How does a small binding domain grip a surface that is oily in one place and charged in the next? That is the problem posed by this site on the Tox-REase-2 domain-containing protein from Cyanophyceae. Greasy side chains on a helix and nearby loops call for greasy partners, while the positive and negative charges around them call for opposite charges or hydrogen bonds. The binder is a nanobody, a single antibody domain that makes contact mostly through three variable loops, CDR1, CDR2 and CDR3, held on a framework. No binding has been measured here: the structures and the effects described are all computed.

Target sequence: MSESIENWIKALPKRSTPTYSQRYQFQIKYCGTEEIQVKDGGEQIWADGINTQTGELLEAKFVDNPTNSPYVSGSNIPPFIRTKIVNDVENEFRRYAAVINDPNTPVESLQVIVNIQEAVPFFENLLKKYNIQGHVVVRF

Starting nanobody sequence: EVQLVESGGGLVQTGDSLRLSCAASGSTSGIDLMAWFRQAPGKQRELVARVESDGSINYADFAKVRFTISRDTAKQTVYLQMSSLRPEDTAVYYCAVLSDDSLYWGQGTQVTVSS

Structure prediction before any mutation:
């Protein structure tokens, strides 16, 4: 399993776009320093990381301000901005679903890593909506 | 993290023009949208205009004819050109920036239009 995933990763595009932002620092702390472009027949997405031992794709979602976050129920964000961010994230999860559910990829699940508990229900609902095996964890 | 510096507000007379500016600095590579909102006393904050990273522009109905939003992508600065100002345009005007799924607000700049 892990050696098959490691061989698969060798052929995939990788990128690193370092910044000083808290979002990027959170991402590299829990997902690694390189994003990996994973693919199936017709979809592709830049994953924040891959756990080669488990076949988990890794996605970090950092909430800077809970009072303005679309990922927090009841937050004070303008409706059109909430809609825009939610649509973008749903497209991301649709693409993750295509890759993970493709029997020809060695990756089998998605771990979503968030920095606040209040964001967990939003991402758990997305995993269910798009039929993605995986779970959400809170990290600080 | 994004810092916003607004300028250009002031006291003007009916029929005057003003140009508002909002410069974004800090971690600006992830800016997806820049916008102007306004809030008159006792009213809710409302969208005036927005510009997305792909160049798409949207105006509130009251702004379509008299206001123009523009963006200098090299400076990460958004402008609001306001023409034919009326007393009902009196408000605090706020710059907003969406970057990396985080929404940032400026401190606001007062525009007051006298008769």
């Amino acid at each position: 399993m892990s050696e098959s995933i490691e061989n698969w990763i060798k052929a995939l595009p990788k990128r690193s776009t370092p910044t000083y932002s808290q979002r990027y620092q959170f991402q590299i702390k829990y997902c690694g320093t390189e994003e990996i472009q994973v693919k199936d027949g017709g979809e592709q997405i830049w994953a924040d990381g891959i756990n080669t031992q488990t076949g988990e794709l890794l996605e970090a979602k950092f909430v800077d301000n809970p009072t303005n976050s679309p990922y927090v129920s009841g937050s004070n964000i303008p409706p059109f901005i909430r809609t825009k961010i939610v649509n973008d994230v749903e497209n991301e999860f649709r693409r993750y679903a295509a890759v993970i559910n493709d029997p020809n990829t060695p990756v089998e699940s998605l771990q979503v890593i968030v920095n606040i508990q209040e964001a967990v229900p939003f991402f758990e609902n997305l995993l269910k909506k798009y039929n993605i095996q995986g779970h959400v964890v809170v990290r600080f | 993290e994004v810092q916003l510096v607004e300028s250009g507000g002031g006291l003007v007379q009916t029929g005057d023009s003003l140009r508002l500016s909002c410069a974004a600095s800090g971690s600006t590579s992830g800016i997806d949208l820049m916008a102007w909102f306004r809030q008159a006393p006792g009213k809710q904050r409302e969208l005036v205009a927005r510009v997305e990273s792909d160049g798409s522009i949207n105006y509130a109905d009251f702004a379509k004819v008299r206001f123009t939003i523009s963006r200098d992508t090299a400076k990460q600065t958004v402008y609001l050109q306001m023409s034919s100002l009326r007393p009902e345009d009196t408000a605090v005007y706020y710059c907003a920036v969406l970057s990396d799924d985080s929404l940032y607000w400026g401190q606001g700049t007062q525009v007051t239009v006298s008769s």

Residues are numbered sequentially along each chain, so the nanobody numbers do not follow an antibody scheme. On the target, Pro78, Phe80, Ile81 and Ile85 form the oily part, Lys84 and Arg23 bring positive charge, and Asp64 brings negative charge. In the starting model, the binder's Leu98 and Leu103 cover the oily part from CDR3, and Phe37, Leu47 and Trp105 add framework contacts. Asp32 and Glu52 pair with Lys84, and Asp101 pairs with Arg23 and also reaches Tyr71. This design is the first baseline.

The first variant carries D32E in CDR1. Asp32 forms a salt bridge with the target's Lys84, but it also sits near the like charge of Asp88. Is it true that D32E would leave binding to the target unaffected?

Result: Yes, binding is predicted to be essentially unaffected. Glu32 keeps the negative charge but loses the salt bridge, and it remains near Asp88. Glu52 still pairs with Lys84, which may be why the loss costs so little. The baseline stays as it was.

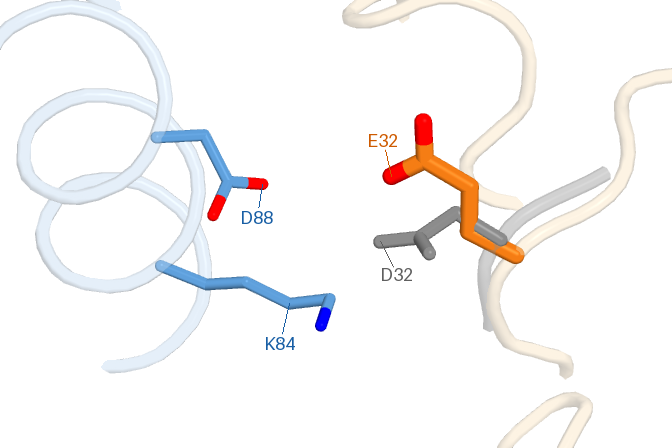
D32E, with the old side chain in gray, the new one in orange, and the target's Lys84 and Asp88 in blue. These views use one predicted model apiece and draw its polar contacts as dashes; only those that persist from model to model count as bonds in the text.

Next come two replacements together: E52D in CDR2 and Y104H in CDR3. Glu52 forms a salt bridge with Lys84, and Tyr104 hydrogen-bonds to the target's Asp64. Does this pair improve binding to the target?

Result: No, the predicted effect is roughly neutral. The shorter Asp52 hardly reaches Lys84, and His104 has no lasting contact. The binder's Ser102, however, picks up a hydrogen bond to Asp64, which may offset part of the loss. The baseline is unchanged.

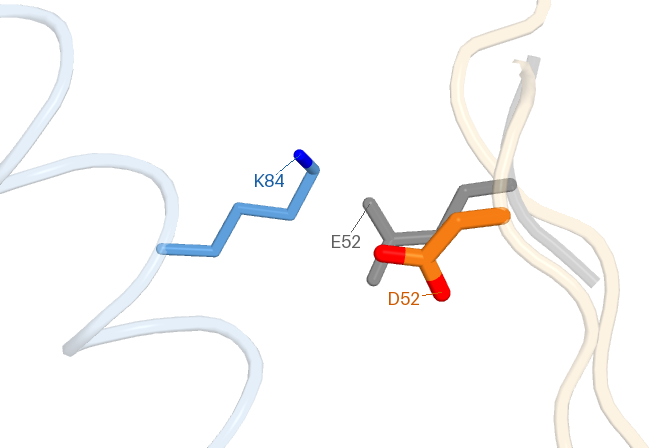
E52D, shown beside the target's Lys84.

Now consider L33Y in CDR1 with L98E in CDR3. Leu33 only grazes Phe80 and Lys84, whereas Leu98 lies against Ile81, Lys84 and Ile85. How would the two replacements change the interaction with the target?

Result: They would weaken it greatly, by prediction. The model gives no trustworthy placement for this variant, so there are no new contacts to read. A charged Glu98 is probably a poor match for two isoleucines, though the share owed to L33Y is unknown. The baseline is kept.

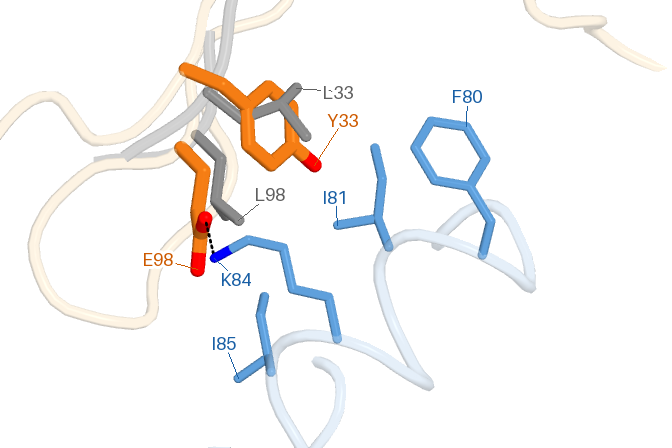
L33Y and L98E, with the target's Phe80, Ile81, Lys84 and Ile85.

The next variant has a single replacement in CDR3, D100E. Asp100 lies against the target's Arg23 and hydrogen-bonds to it through its own backbone; its acidic side chain forms no salt bridge. Is it true that D100E would leave binding to the target unaffected?

Result: No, binding is predicted to rise clearly. Glu100 now forms a salt bridge with Arg23. The charge is the same as before, so the likely benefit is the longer side chain, which brings that charge within reach. This variant becomes the new baseline, and the trials that follow build on Glu100.

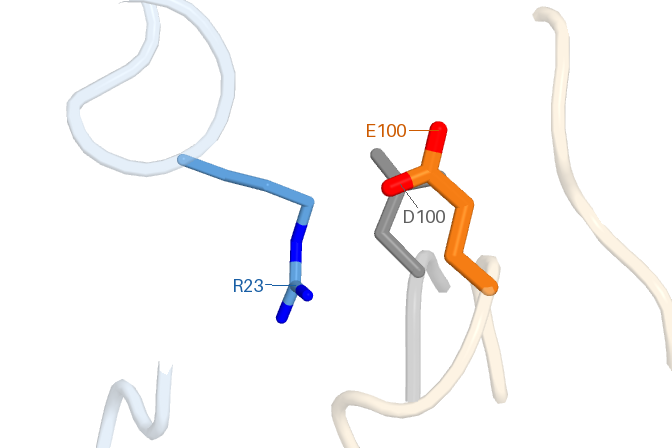
D100E, shown beside the target's Arg23.

With Glu100 in place, attention turns to R50W in CDR2. Arg50 lies against the ring of the target's Phe80. Does R50W improve binding to the target?

Result: No, it is predicted to make binding worse. Trp50 still rests on Phe80, Leu33 gains contact with Lys84, and Glu100 gains contact with Arg23, while Leu98 loses Lys84. These contacts don't explain the drop; the bulk of tryptophan may be a poor fit. The baseline stays.

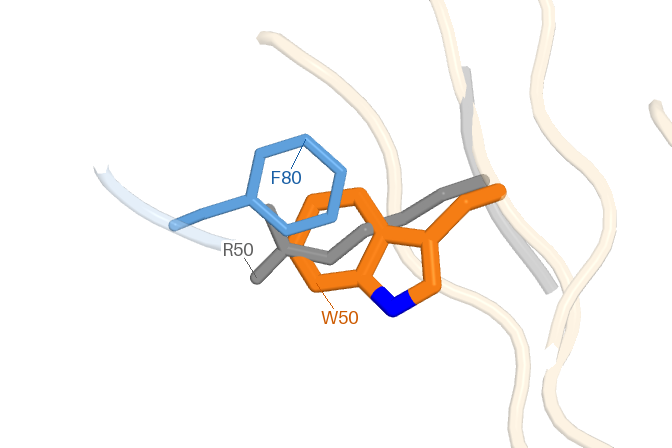
R50W, shown beside the target's Phe80.

The following variant pairs L33Q in CDR1 with D101W in CDR3. In the current baseline Leu33 lies against Phe80, while Asp101 forms a salt bridge with Arg23 and both hydrogen-bonds to and touches Tyr71. How would these replacements change the interaction with the target?

Result: They would weaken it severely, according to the prediction. No reliable bound arrangement emerges, so the new contacts can't be described. Losing the negative charge that faces Arg23 is one plausible cause, but the two replacements can't be separated. The baseline holds.

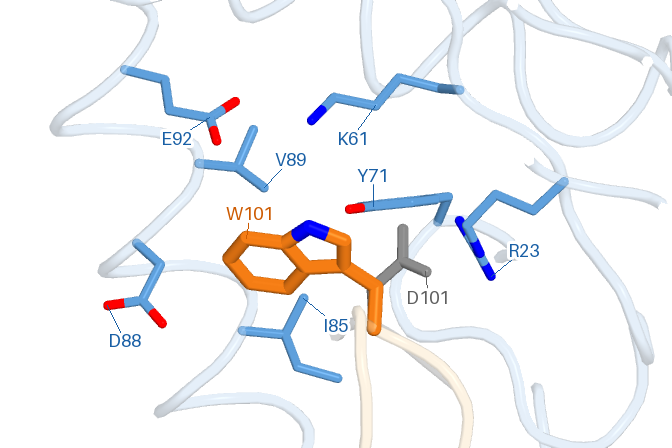
D101W, laid onto the earlier design's pose, with nearby target residues including Arg23, Tyr71 and Ile85.

Another pair joins R50V in CDR2 to D101L in CDR3. Arg50 touches Phe80, and Asp101 serves Arg23 and Tyr71 as before. Is it true that this pair would leave binding to the target unaffected?

Result: No, binding is predicted to drop steeply. Val50 keeps Phe80, but Leu101 now touches Ile85 and Asp88, and the whole binder shifts. Leu33 gains Ile81 and Leu103 gains Ile77, while Phe37 loses Phe80. Leucine can't replace aspartate's charge or hydrogen bond, which probably hurts, although R50V may contribute. The baseline remains.

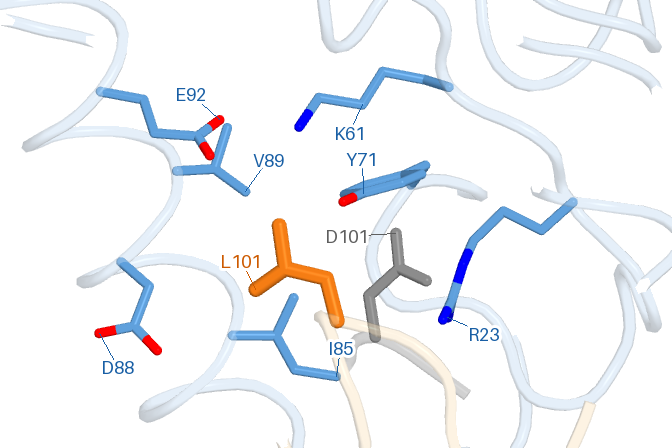
D101L, with nearby target residues including Arg23, Tyr71, Ile85 and Asp88.

What if position 101 loses its side chain altogether? D101G changes nothing else, and it removes the group that pairs with Arg23 and hydrogen-bonds to Tyr71. Does D101G improve binding to the target?

Result: No, it is expected to make binding worse. Gly101 only skims Arg23 and Ile85. With this replacement alone, the loss can be assigned to position 101, and the missing charged, hydrogen-bonding side chain is the likely reason. The baseline is retained.

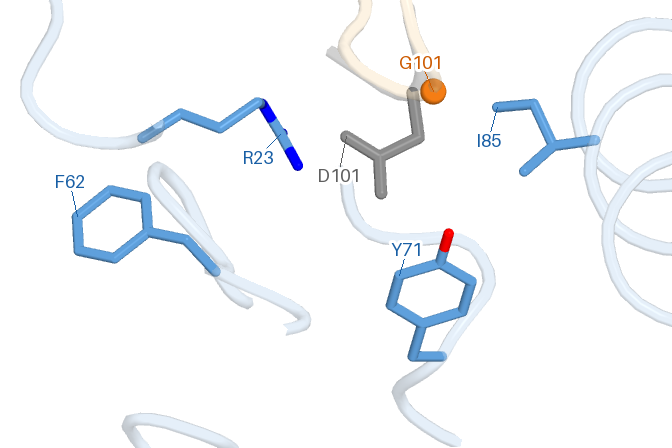
D101G, with the target's Arg23, Phe62, Tyr71 and Ile85.

Two neighbors in CDR3 change next: D101N and S102D. Asp101 holds Arg23 and Tyr71, and Ser102 hydrogen-bonds to both Arg23 and Asp64. How would this pair change the interaction with the target?

Result: It likely wouldn't change it, by prediction. Asn101 touches only Ile85, but Asp102 forms a salt bridge with Arg23. In effect the negative charge moves one position along, which may explain the balance. Framework residue Glu1 also loses the target's Ser21. The baseline is still the Glu100 design.

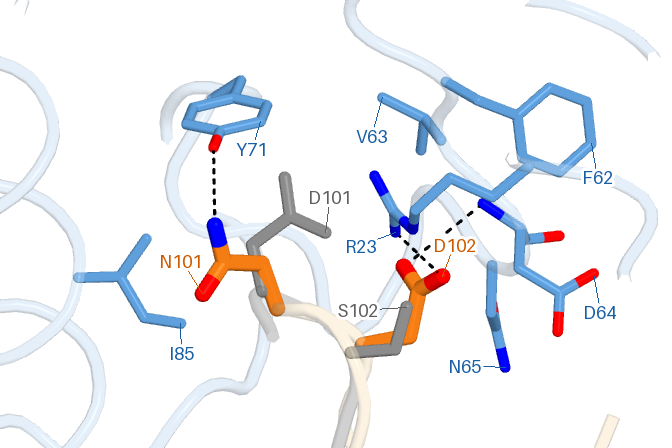
D101N and S102D, with target residues including Arg23, Asp64, Tyr71 and Ile85.

The next variant tests L103E, also in CDR3. Leu103 lies against the target's Pro78 and Ile81. Is it true that L103E would leave binding to the target unaffected?

Result: No, binding is predicted to drop very sharply. The model can't settle on a believable placement, so no new contacts can be named. A negative charge put where leucine met proline and isoleucine is the probable problem. The baseline is not replaced.

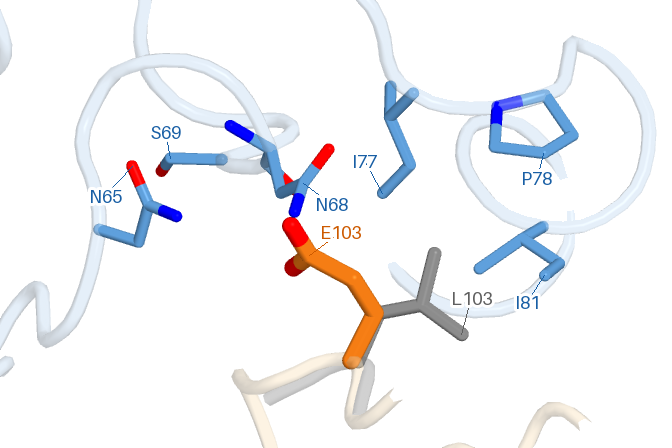
L103E, laid onto the earlier design's pose, with target residues including Asn68, Pro78 and Ile81.

Now L98R and D101T come together in CDR3. Leu98 covers Ile81, Lys84 and Ile85, and Asp101 holds Arg23 and Tyr71. Does the pair improve binding to the target?

Result: No, it is predicted to make binding much worse. Again there is no dependable model of the complex. Arg98 would bring positive charge close to Lys84, and Thr101 gives up the charge opposite Arg23; either could matter, and this variant can't tell them apart. The baseline carries on.

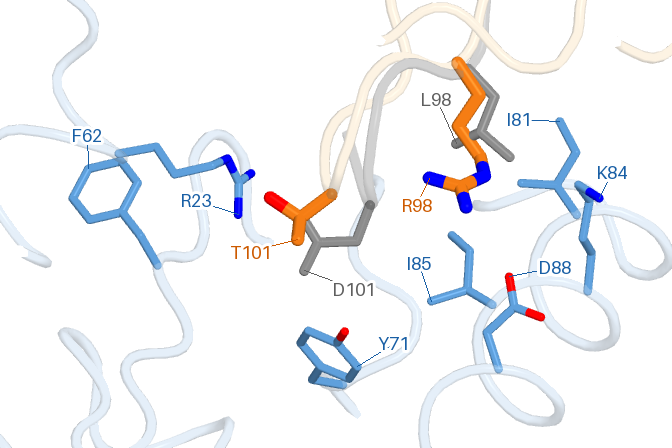
L98R and D101T, with target residues including Arg23, Tyr71, Ile81 and Lys84.

The next two replacements are D101I and L103Y. Asp101 has its familiar partners, Arg23 and Tyr71, and Leu103 touches Pro78 and Ile81. How would they change the interaction with the target?

Result: They would weaken it drastically, as modelled. The predicted placement is too uncertain to interpret. Isoleucine lacks the charge that aspartate offers Arg23, which probably counts against it, but how much L103Y adds is unclear. The baseline is the same.

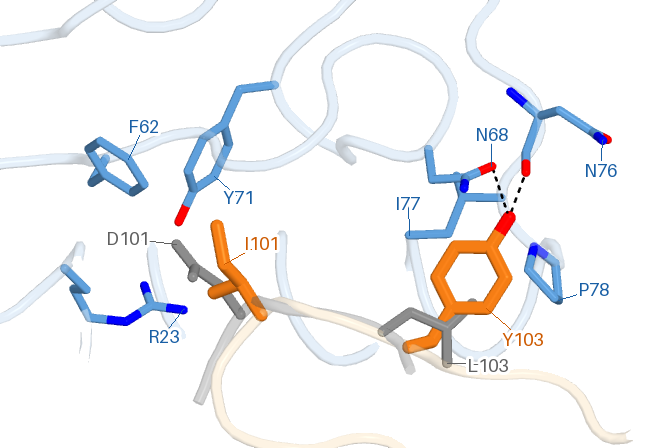
D101I and L103Y, with target residues including Arg23, Tyr71, Ile77 and Pro78.

Back in CDR2, R50L swaps a charged side chain for an oily one. Arg50 lies against Phe80. Is it true that R50L would leave binding to the target unaffected?

Result: Yes, essentially unaffected, by prediction, although the binder shifts. Leu50 keeps Phe80. Ser29 gains a hydrogen bond to the backbone of the target's Ser21, Asp32 a salt bridge with Arg23, and Leu33 contact with Ile81. Against that, Glu1 loses Ser21, Phe37 loses Phe80, and Leu98 loses Ile81. Gains and losses seem to cancel. The baseline does not move.

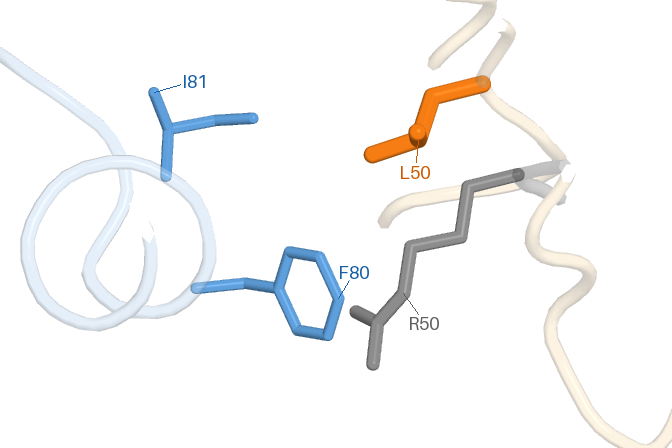
R50L, with the target's Phe80 and Ile81.

A subtler variant is L98I, which keeps the size and oiliness of the CDR3 side chain but changes its shape. Leu98 touches Ile81, Lys84 and Ile85. Does L98I improve binding to the target?

Result: No, it's predicted to be roughly neutral. Ile98 keeps both isoleucines but loses Lys84. Glu1 gains Gln22, Glu100 gains contact with Arg23, and Leu103 trades Pro78 for Asn68, while Asp101 loses its contact with Tyr71. Keeping an oily side chain of similar size probably limits the damage. The baseline stands.

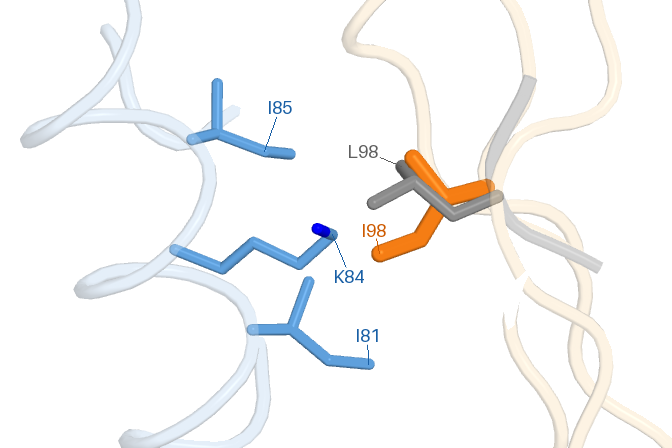
L98I, with the target's Ile81, Lys84 and Ile85.

Position 101 returns with D101S, a small polar side chain in place of the acid that holds Arg23 and Tyr71. How would D101S change the interaction with the target?

Result: It would weaken it, the prediction says. Ser101 makes only slight contact with Tyr71, Ile85 and Asp88. Serine is polar but smaller and uncharged, so polarity alone is apparently not enough here. The baseline is untouched.

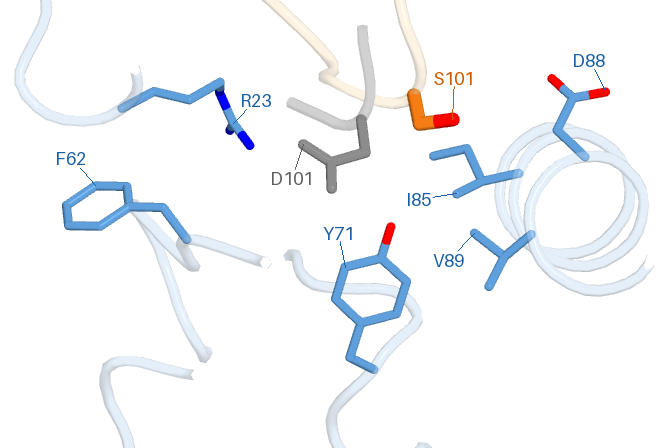
D101S, with target residues including Arg23, Tyr71, Ile85 and Asp88.

The next variant combines L33D in CDR1 with Y104N in CDR3. Leu33 lies against Phe80, and in this baseline Tyr104 makes only faint contact with Asp64. Is it true that the pair would leave binding to the target unaffected?

Result: No, binding is predicted to fall heavily. Asp33 does form a salt bridge with Lys84, but it gives up Phe80; Asn104 finds no stable partner, and Glu1 loses Ser21. Perhaps the new charge pair doesn't repay the lost oily contact, though Y104N is also involved. The baseline persists.

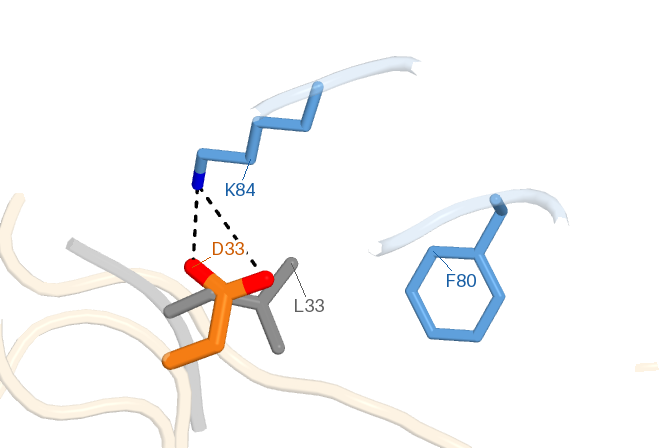
L33D, with the target's Phe80 and Lys84.

Next, R50K in CDR2 is joined by S102N in CDR3. Arg50 touches Phe80, and Ser102 hydrogen-bonds to Arg23 and Asp64. Does this pair improve binding to the target?

Result: Yes, and the predicted gain is large. Lys50 keeps Phe80. Asn102 hydrogen-bonds to the backbone of the target's Phe62 and Asp64 and also touches Asp64. Ser27 gains Ser21, and Glu100 gains a hydrogen bond to Ser21 and contact with Arg23, while Leu103 loses Pro78. Asparagine's larger polar side chain may help, but the two replacements aren't separated. This variant becomes the new baseline.

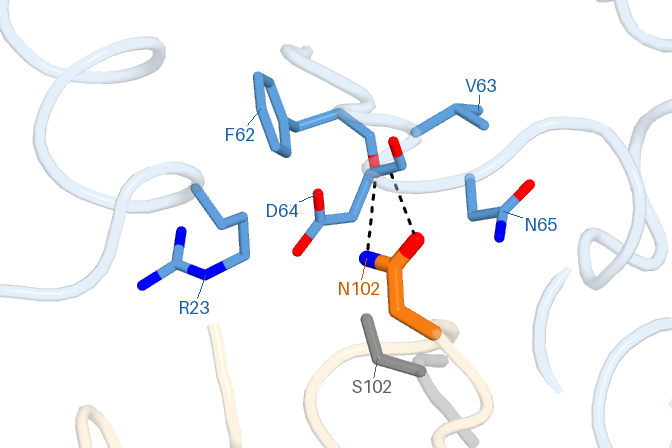
S102N, with target residues including Arg23, Phe62 and Asp64.

On this baseline, L98F puts an aromatic ring where Leu98 covers Ile81, Lys84 and Ile85. How would L98F change the interaction with the target?

Result: It would weaken it very strongly, by prediction. Phe98 keeps both isoleucines but loses Lys84. Leu103 trades Ile81 for Asn68, Asp101 loses Ile85, and Glu1 moves away from the like charge of Asp64. The ring is oily enough, so its greater size is the likelier difficulty. The baseline remains.

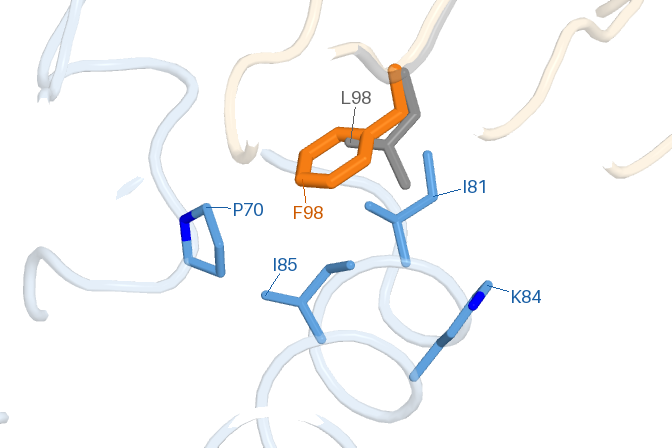
L98F, with the target's Pro70, Ile81, Lys84 and Ile85.

The overall best is therefore the design that carries D100E, R50K and S102N, with predicted binding far better than the starting nanobody's.

Final nanobody sequence: EVQLVESGGGLVQTGDSLRLSCAASGSTSGIDLMAWFRQAPGKQRELVAKVESDGSINYADFAKVRFTISRDTAKQTVYLQMSSLRPEDTAVYYCAVLSEDNLYWGQGTQVTVSS

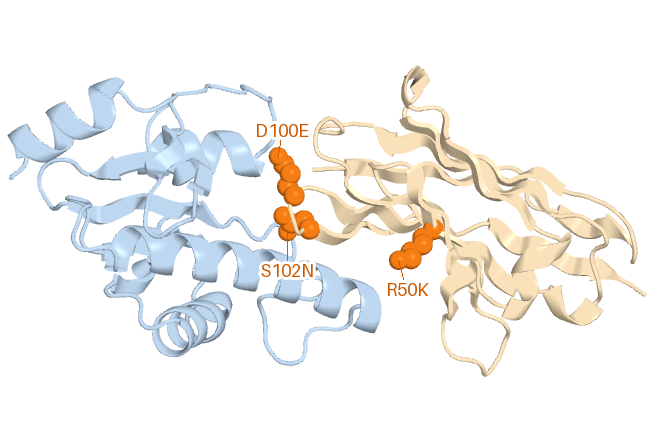
The whole final complex, with the target in pale blue, the binder in pale orange, and the side chains that differ from the start as orange spheres.

What, then, do the predictions favor in a binder for this target? At position 98, they favor an oily side chain of moderate size against Ile81 and Ile85: leucine and isoleucine rank alike, phenylalanine alone is far worse, and the charged replacements fail in company with others. Position 103 also favors leucine, since glutamate alone is very damaging. Leu33 is best left in place, though every replacement there came with another.

Arg23 calls for negative charge. Glutamate at position 100 supplies it and is the one single replacement predicted to help. Aspartate at 101 is worth keeping too: glycine and serine each weaken binding on their own, and the oily replacements fare badly in pairs. Asparagine there is tolerated only alongside an aspartate at 102.

Asparagine at 102 suits the polar stretch around Phe62 and Asp64, but its large gain arrived together with lysine at 50. Position 50 needs to keep touching Phe80, and leucine does so without loss, while tryptophan is worse. Near Lys84, Asp32 and Glu52 look more forgiving, perhaps because each can cover for the other. The main things to avoid are charge in the oily patch, extra bulk at 50 or 98, and the loss of acid facing Arg23.